This site on the target asks a binder to solve two problems at once. Part of it is a greasy strand surface, rich in leucine and isoleucine, which calls for nonpolar side chains. Close by lie polar residues and both acidic and basic ones, which call for hydrogen bonds and matched charges. A small helical binder has to place each kind of side chain over the right patch.

The target is a pathogenicity island protein from Ureibacillus sinduriensis, and the sequence shown may be only one domain of it. Everything below, structures and outcomes alike, is a model's prediction of binding, not a laboratory measurement.

Target sequence: MEALEHDEMARVNGLLIGITGLLYTCSVNRNSAVYIELINNEWVAWSETYESHKRNKYIKSKTIASGSTFEYVLSKLKRYLENIKKNAFALKR

Starting binder, 66 residues: SLEKLKKIVRASQRIAPLDPEDAEKELEELRSLIKSANPDEIVFFLKLIEQFPDDKKEELKKVLNQ

Co-folded model of the target and the binder:
């Protein structure tokens, strides 16, 4: 039941269900995505950015937040995504 | 295995926003994962890609034709 509750919370907030109870994701833009994953009994939100550099594409990742509950980490991810959207809008007129 | 399922999710997410020429490496990885997939993993993949927008879903379904 708890895993299905996490799925529903993710879906309501626009995330895809990668693996029920373990992994959720969505695109940020054409070159990045975010994830929420259960790692070693801790929830972690993290991002991947795909950067082209010369003839190679590099994947860079960073942790956005971690915590003991899915709800806490999801709330932090939502704030992160809102800040990205606000900054992108402010730069583009 | 769980690790393989995670790889399928990550490769699918990386491919969905990209033009095919920009996603060539990720497409090859996904093709390899799906070519070696058992029926349960194929069902998993199909359920996963149904969550993407229609145009992205169709791009991902092409992996099954290899």
């Amino acid at each position: 039941m708890e895993a299905l509750e996490h799925d529903e919370m993710a879906r309501v907030n626009g995330l895809l269900i990668g693996i029920t109870g373990l992994l959720y994701t969505c695109s940020v833009n054409r070159n990045s995505a975010v994830y929420i994953e259960l790692i070693n009994n801790e929830w972690v939100a993290w991002s991947e950015t795909y950067e082209s550099h010369k003839r190679n594409k590099y994947i860079k990742s960073k942790t956005i937040a971690s915590g003991s509950t899915f709800e806490y980490v999801l709330s932090k991810l939502k704030r992160y995504l809102e800040n990205i959207k606000k900054n992108a809008f402010a730069l583009k007129r | 295995s769980l690790e393989k399922l995670k790889k399928i999710v990550r490769a699918s997410q990386r491919i969905a926003p990209l033009d095919p020429e920009d996603a060539e490496k990720e497409l090859e990885e996904l093709r390899s994962l799906i070519k070696s997939a058992n029926p349960d993993e194929i069902v998993f993949f199909l359920k996963l890609i149904e969550q993407f927008p229609d145009d992205k879903k169709e791009e991902l379904k092409k992996v099954l034709n290899q």

In the starting design, helix 1 of the binder does most of the work. Its Leu2, Leu5 and Val9 cover the target's Ile19, Leu22, Gly18 and Leu23. Further along, Lys6 pairs with the target's Glu37, Arg14 pairs with Glu48, and Gln13 hydrogen-bonds to Thr25 and Ser27. Asp19 in the following loop and Glu26 in helix 2 form salt bridges with the target's Arg30 and Lys57. From helix 3 and the loop after it, Phe44, Gln51 and Phe52 reach the target's Leu16 to Ile19 stretch. This design is the first running best.

Trial 1. True or false: L27F + E59L would boost the binder's affinity for the target.

Result: False; predicted affinity stays level, and the running best is unchanged. Leu27 in helix 2 and Glu59 in helix 4 have no steady contact with the target, and neither do their replacements, Phe27 and Leu59. With nothing gained or lost at the interface, a level result is what one would expect.

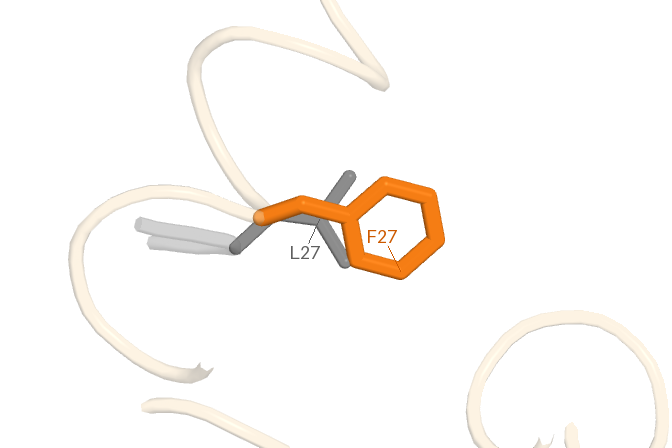
Close-up of L27F, with the old side chain in gray and the new one in orange; no target residue (blue) is close enough to be drawn. Here and below, any dashes link polar atoms that lie close in one sampled model; only those that persist from model to model count as bonds in the text.

Trial 2. Is the binding of the binder to the target lower or higher after L5I + K6R?

Result: Lower, by prediction, so neither substitution is kept. Both positions are in helix 1. Ile5 still lies against the target's Ile19, as Leu5 does, and Arg6 keeps the salt bridge to Glu37 while also resting against it. Elsewhere, the hydrogen bond from the backbone of the binder's Asp22 to the target's Lys57 disappears. The direct contacts look well preserved, so they do not explain the drop.

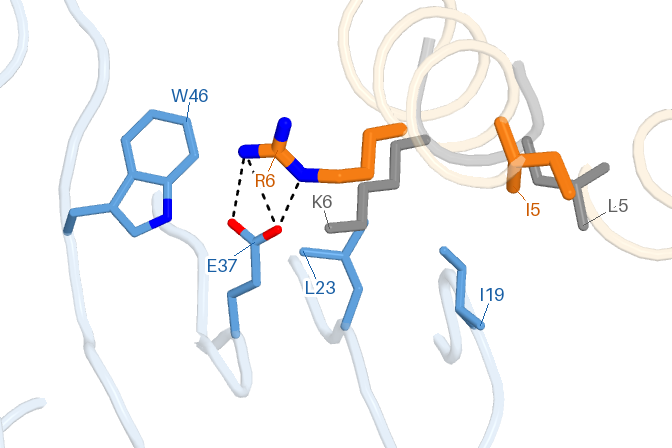
Close-up of L5I and K6R, with the target's Ile19, Leu23, Glu37 and Trp46.

Trial 3. Can I order V9Q + R14N without worrying about losing binding?

Result: No, binding likely drops, and by a large margin; the running best stays. In helix 1, Val9 covers the target's Gly18 and Leu23, while Arg14 pairs with Glu48 and lies along Tyr50 and Ile59. With Gln9 and Asn14, the model no longer settles on a dependable placement of the binder, so no new contacts can be read. A likely reason is that a nonpolar side chain and a positive charge are lost together, though the trial cannot divide the blame.

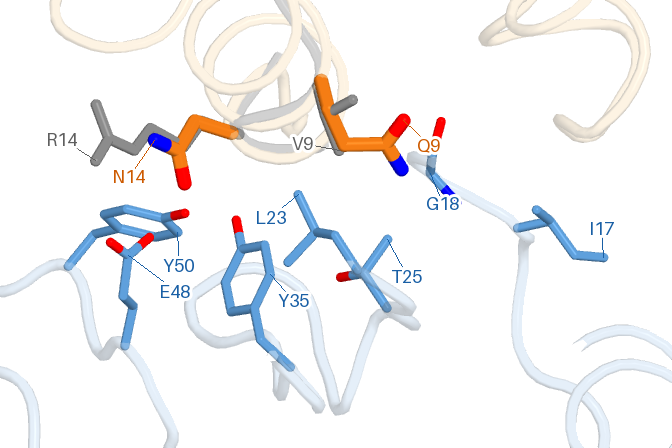
Close-up of V9Q and R14N, the variant laid onto the earlier design's pose, with the target's Gly18, Leu23, Tyr35, Glu48 and Tyr50 among the residues drawn.

Trial 4. Would you be able to tell me whether L5K + D19E damages the interface between this binder and the target?

Result: No, it likely benefits binding, and both substitutions join the running best. Lys5 in helix 1 still rests against the target's Ile19, as Leu5 did. In the loop, Asp19 had a salt bridge with the target's Arg30, whereas Glu19 makes no steady contact; the binder's Asp22 now pairs with Arg30 instead. Other contacts shift both ways, including a lost hydrogen bond from Gln13 to Ser27, so the contact list does not clearly account for the gain.

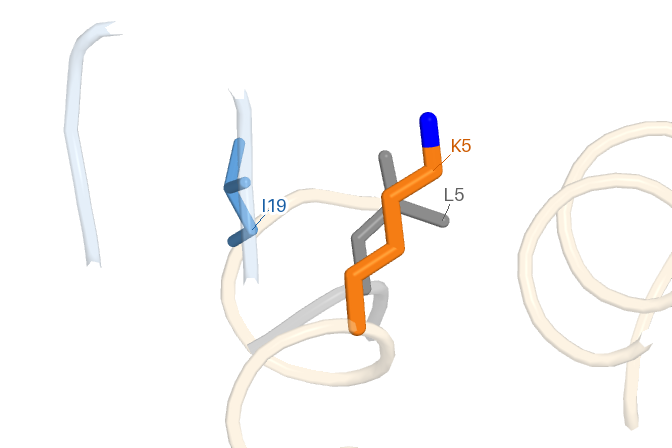
Close-up of L5K, with the target's Ile19.

Trial 5. True or false: L2M + Q13H would boost the binder's affinity for the target.

Result: False; predicted affinity goes down, and the running best stays. Met2, at the start of helix 1, covers the target's Ile19 and Leu22 just as Leu2 does. His13, in the same helix, gains contacts: it hydrogen-bonds to Thr25 and Ser27 and touches Cys26, Ala33 and Tyr35 as well. Meanwhile the binder's Pro17 leaves Asn29 and Arg30, and Asp22 loses its salt bridge with Arg30. Those losses may contribute, but the contacts give no firm explanation.

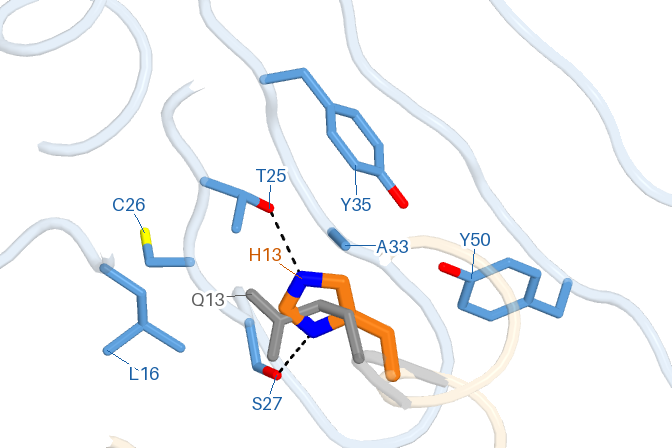
Close-up of Q13H, with the target's Thr25, Cys26, Ser27, Ala33 and Tyr35 among the residues drawn.

Trial 6. Is the binding of the binder to the target lower or higher after K6I + E26D?

Result: Lower, in the model's estimate, so Lys6 and Glu26 remain. In helix 1, Lys6 holds a salt bridge with the target's Glu37; Ile6 gives that up and turns to Leu23. In helix 2, Glu26 pairs with Lys57, but the shorter Asp26 finds no steady contact here. Losing two matched charge pairs plausibly costs binding, although the trial does not show which loss matters more.

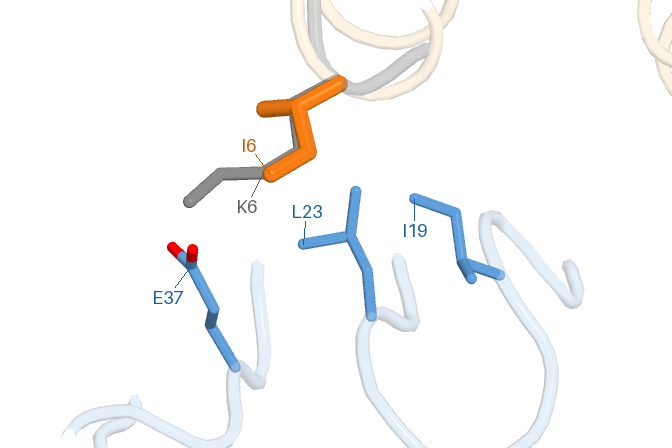
Close-up of K6I, with the target's Ile19, Leu23 and Glu37.

Trial 7. Can I order R14Q + Q51E without worrying about losing binding?

Result: No, binding likely drops, and neither substitution is kept. Arg14 in helix 1 lies against the target's Tyr50, although its charge sits near the like-charged Lys57. Gln14 has only glancing contact with Glu48, Tyr50, Lys57 and Ile59. In helix 3, Glu51 keeps the hydrogen bond to the backbone of Ile17 but no longer rests against Ile17's side chain, and it pairs with the binder's own Arg11. The weaker hold at position 14 is one plausible cause, not an isolated one.

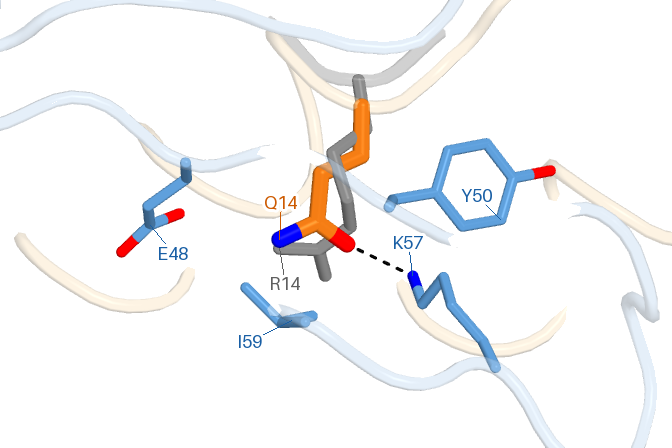
Close-up of R14Q, with the target's Glu48, Tyr50, Lys57 and Ile59.

Trial 8. Would you be able to tell me whether P17T + E26D damages the interface between this binder and the target?

Result: No, it likely benefits binding, and both substitutions enter the running best. Pro17, near the end of helix 1, rests against the target's Asn29 and Arg30. Thr17 instead hydrogen-bonds to Ser27 and touches Ser27, Arg30, Asn31, Ser32 and Tyr50. In helix 2, Asp26 keeps the salt bridge with Lys57 that Glu26 made. Threonine's hydroxyl offers hydrogen bonding that proline's side chain cannot, which may help on this polar patch, even though Arg10 and Asp22 lose salt bridges to Glu48 and Arg30.

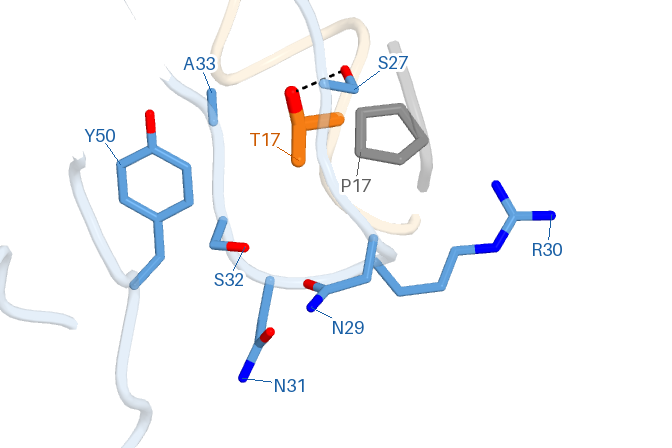
Close-up of P17T, with the target's Ser27, Asn29, Arg30, Asn31, Ser32, Ala33 and Tyr50.

Trial 9. True or false: A16N + E19L would boost the binder's affinity for the target.

Result: False; predicted affinity stays level, and the running best is unchanged. Position 16 in helix 1 only grazes the target's Ser27, with alanine or asparagine alike. In the loop, Glu19 has a salt bridge with Arg30, which Leu19 replaces with plain packing. The binder's Arg10 regains a salt bridge with Glu48, which may offset the charge pair lost at position 19.

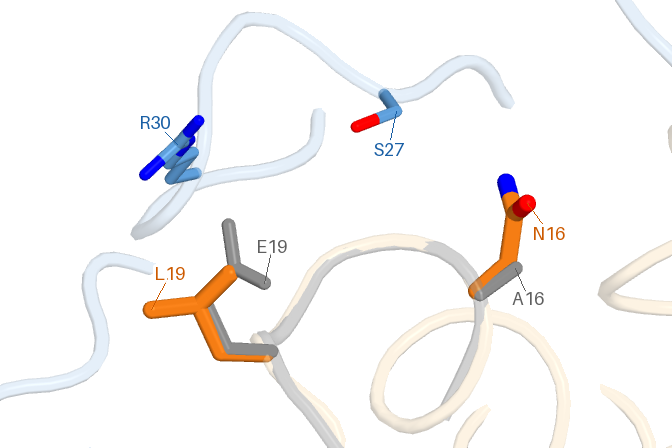
Close-up of A16N and E19L, with the target's Ser27 and Arg30.

Trial 10. Is the binding of the binder to the target lower or higher after Q13M + L48K?

Result: Lower, as predicted, so Gln13 and Leu48 stay. Gln13 in helix 1 hydrogen-bonds to the target's Thr25 and Ser27 and to the backbone of Cys26. Met13 still packs there but makes none of those bonds. In helix 3, Leu48 lightly meets Ile17 and Gly18, while Lys48 adds hydrogen bonds to their backbones. The bonds lost at position 13 may outweigh those gained at 48, but the two effects are not separated.

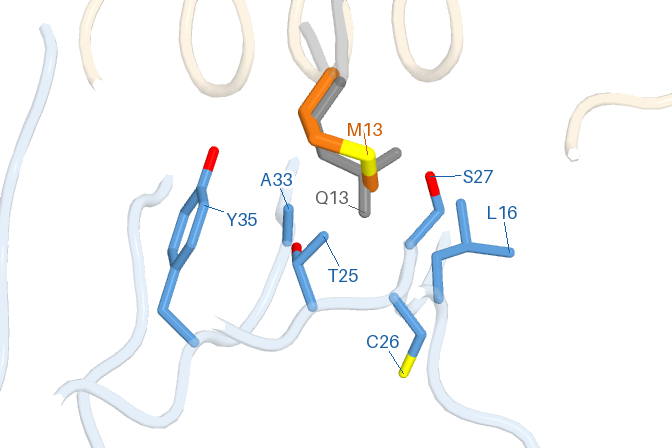
Close-up of Q13M, with the target's Leu16, Thr25, Cys26, Ser27, Ala33 and Tyr35.

Trial 11. Can I order R10E + F44M without worrying about losing binding?

Result: Yes, predicted binding should hold steady, though with no gain the running best keeps Arg10 and Phe44. Arg10 in helix 1 lies against the target's Tyr35 and Trp46. Glu10 keeps Tyr35 but sits near Glu48, a like charge. In helix 3, Met44 has only slight contact with Gly18 and loses Ile19, both of which Phe44 covers. A new salt bridge from the binder's Arg14 to Glu48 may compensate.

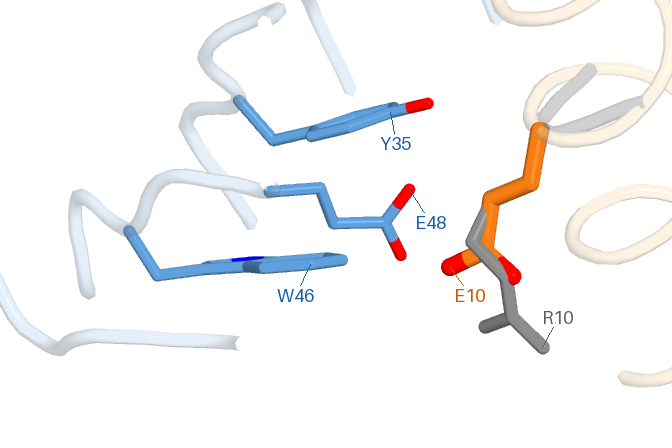
Close-up of R10E, with the target's Tyr35, Trp46 and Glu48.

Trial 12. Would you be able to tell me whether L18Q + F52Y damages the interface between this binder and the target?

Result: No, it likely benefits binding, and both substitutions are carried forward. Leu18, in the loop after helix 1, rests against the target's Tyr50 and Lys57. Gln18 stays on Tyr50 and hydrogen-bonds to Lys57. In the loop after helix 3, Tyr52 covers Leu16 as Phe52 did. A polar side chain suits a charged lysine better than leucine does, which may be part of the gain, although Gln13 loses hydrogen bonds to Thr25 and the Cys26 backbone.

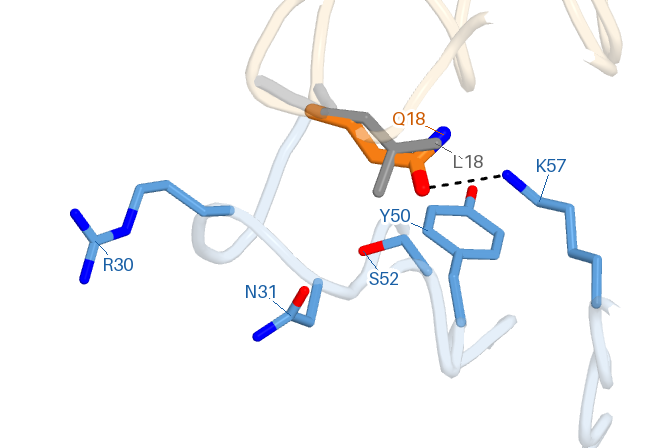
Close-up of L18Q, with the target's Arg30, Asn31, Tyr50, Ser52 and Lys57.

Trial 13. True or false: Q13M + R14K would boost the binder's affinity for the target.

Result: False; predicted affinity goes down, and the running best stays. Both positions are in helix 1. Met13 packs against the target's Thr25, Cys26, Ser27 and Tyr35 but loses Gln13's hydrogen bond to Ser27. Lys14 keeps a positive charge and the contact with Tyr50, yet loses Arg14's salt bridge with Glu48 and its contact with Ile59. The lost polar and charged contacts plausibly explain the drop together.

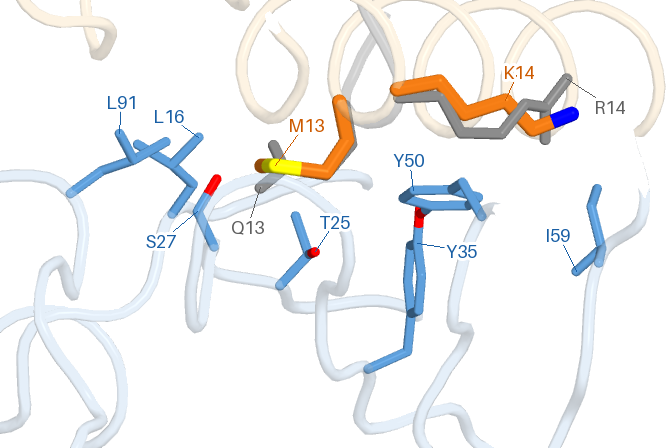
Close-up of Q13M and R14K, with the target's Thr25, Ser27, Tyr35, Tyr50 and Ile59 among the residues drawn.

Trial 14. Is the binding of the binder to the target lower or higher after T17Q + Y52I?

Result: Far lower, by prediction, so Thr17 and Tyr52 remain. Gln17, near the end of helix 1, makes more hydrogen bonds than Thr17: to the target's Ser27 and Tyr50, and to the backbones of Val28 and Ser32. In the loop after helix 3, Ile52 has only faint contact with Leu16, which Tyr52 covers well. Losing the aromatic ring may hurt, but the contacts do not account for so large a fall.

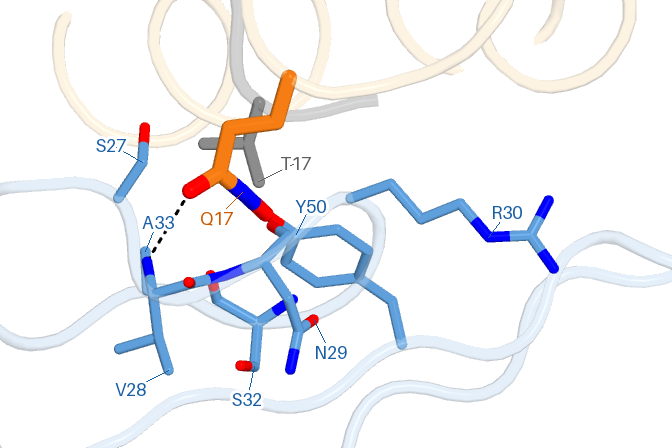
Close-up of T17Q, with the target's Ser27, Val28, Arg30, Ser32 and Tyr50 among the residues drawn.

Trial 15. Can I order L2I + V43A without worrying about losing binding?

Result: Yes, predicted binding should hold steady, but the running best does not change. Ile2, at the start of helix 1, still covers the target's Leu22 while giving up Ile19. Position 43 in helix 3 has no steady contact with the target before or after. Isoleucine is as nonpolar as leucine, which may be why the lost contact costs little.

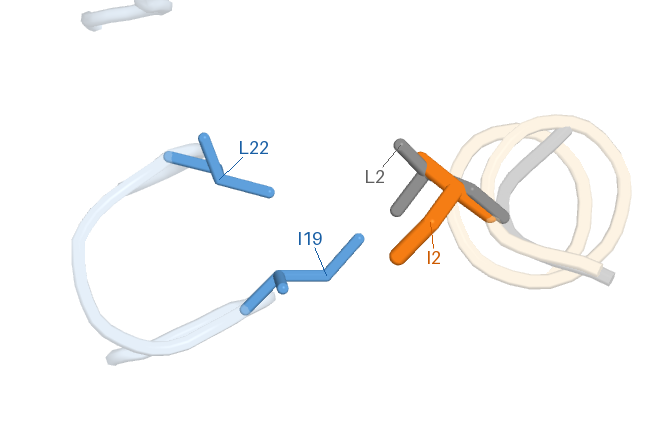
Close-up of L2I, with the target's Ile19 and Leu22.

Trial 16. Would you be able to tell me whether Q13M + L48Y damages the interface between this binder and the target?

Result: No, predicted binding likely holds, at about the same level, so neither substitution is adopted. Met13 in helix 1 again loses the hydrogen bond to the target's Ser27, while touching Leu16, Thr25, Cys26, Ser27 and Ala33. In helix 3, Tyr48 packs firmly against Ile17 and Gly18, where Leu48 has only light contact. The added aromatic packing may balance the lost hydrogen bond.

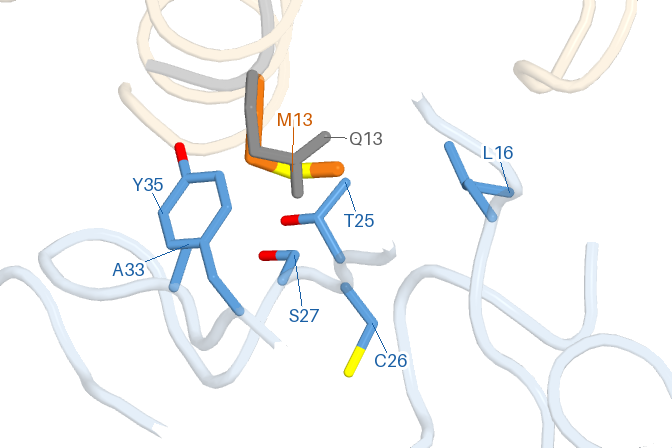
Close-up of Q13M, with the target's Leu16, Thr25, Cys26, Ser27, Ala33 and Tyr35.

The overall best is therefore the design from trial 12, carrying L5K + D19E + P17T + E26D + L18Q + F52Y. It is predicted to bind far better than the starting design, and its modelled interface is confident.

Final binder: SLEKKKKIVRASQRIATQEPEDAEKDLEELRSLIKSANPDEIVFFLKLIEQYPDDKKEELKKVLNQ

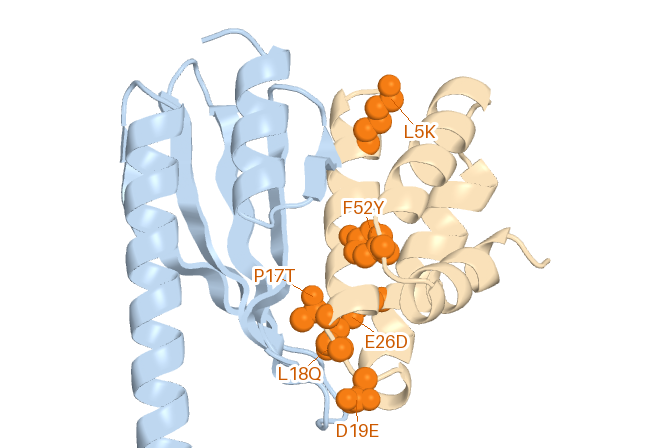
The whole final complex, target in pale blue and binder in pale orange, with the side chains that differ from the start shown as orange spheres.

What does this target want from a binder? The predictions favor a helix 1 whose nonpolar residues, Leu2 and Val9, cover the target's Ile19, Leu22, Gly18 and Leu23. Leucine or isoleucine seems to serve at position 2. A polar residue at 9 looks risky, though it was tried only alongside the loss of Arg14. Lysine is favored at position 5, even over a greasy neighbor.

Charges should match. Lys6 suits Glu37, an acidic residue at 26 suits Lys57, and Arg14 suits Glu48 and Tyr50. Asparagine, glutamine and lysine at 14 all come with weaker predicted binding, each beside a second substitution. Position 10 appears more forgiving.

On the polar patch, Thr17 and Gln18 are favored for reaching Ser27 and Lys57. Gln13 is the safer choice there, since methionine brings a predicted loss in two pairings and a level result in the third. At the far edge, Gln51 holds the backbone of Ile17, Phe44 covers Gly18 and Ile19, and an aromatic residue at 52 covers Leu16.

The main things to avoid are stripping out matched charges and trading away the aromatic at 52. It is also unwise to count hydrogen bonds as proof of improvement: His13 and Gln17 both add contacts in designs predicted to bind less well.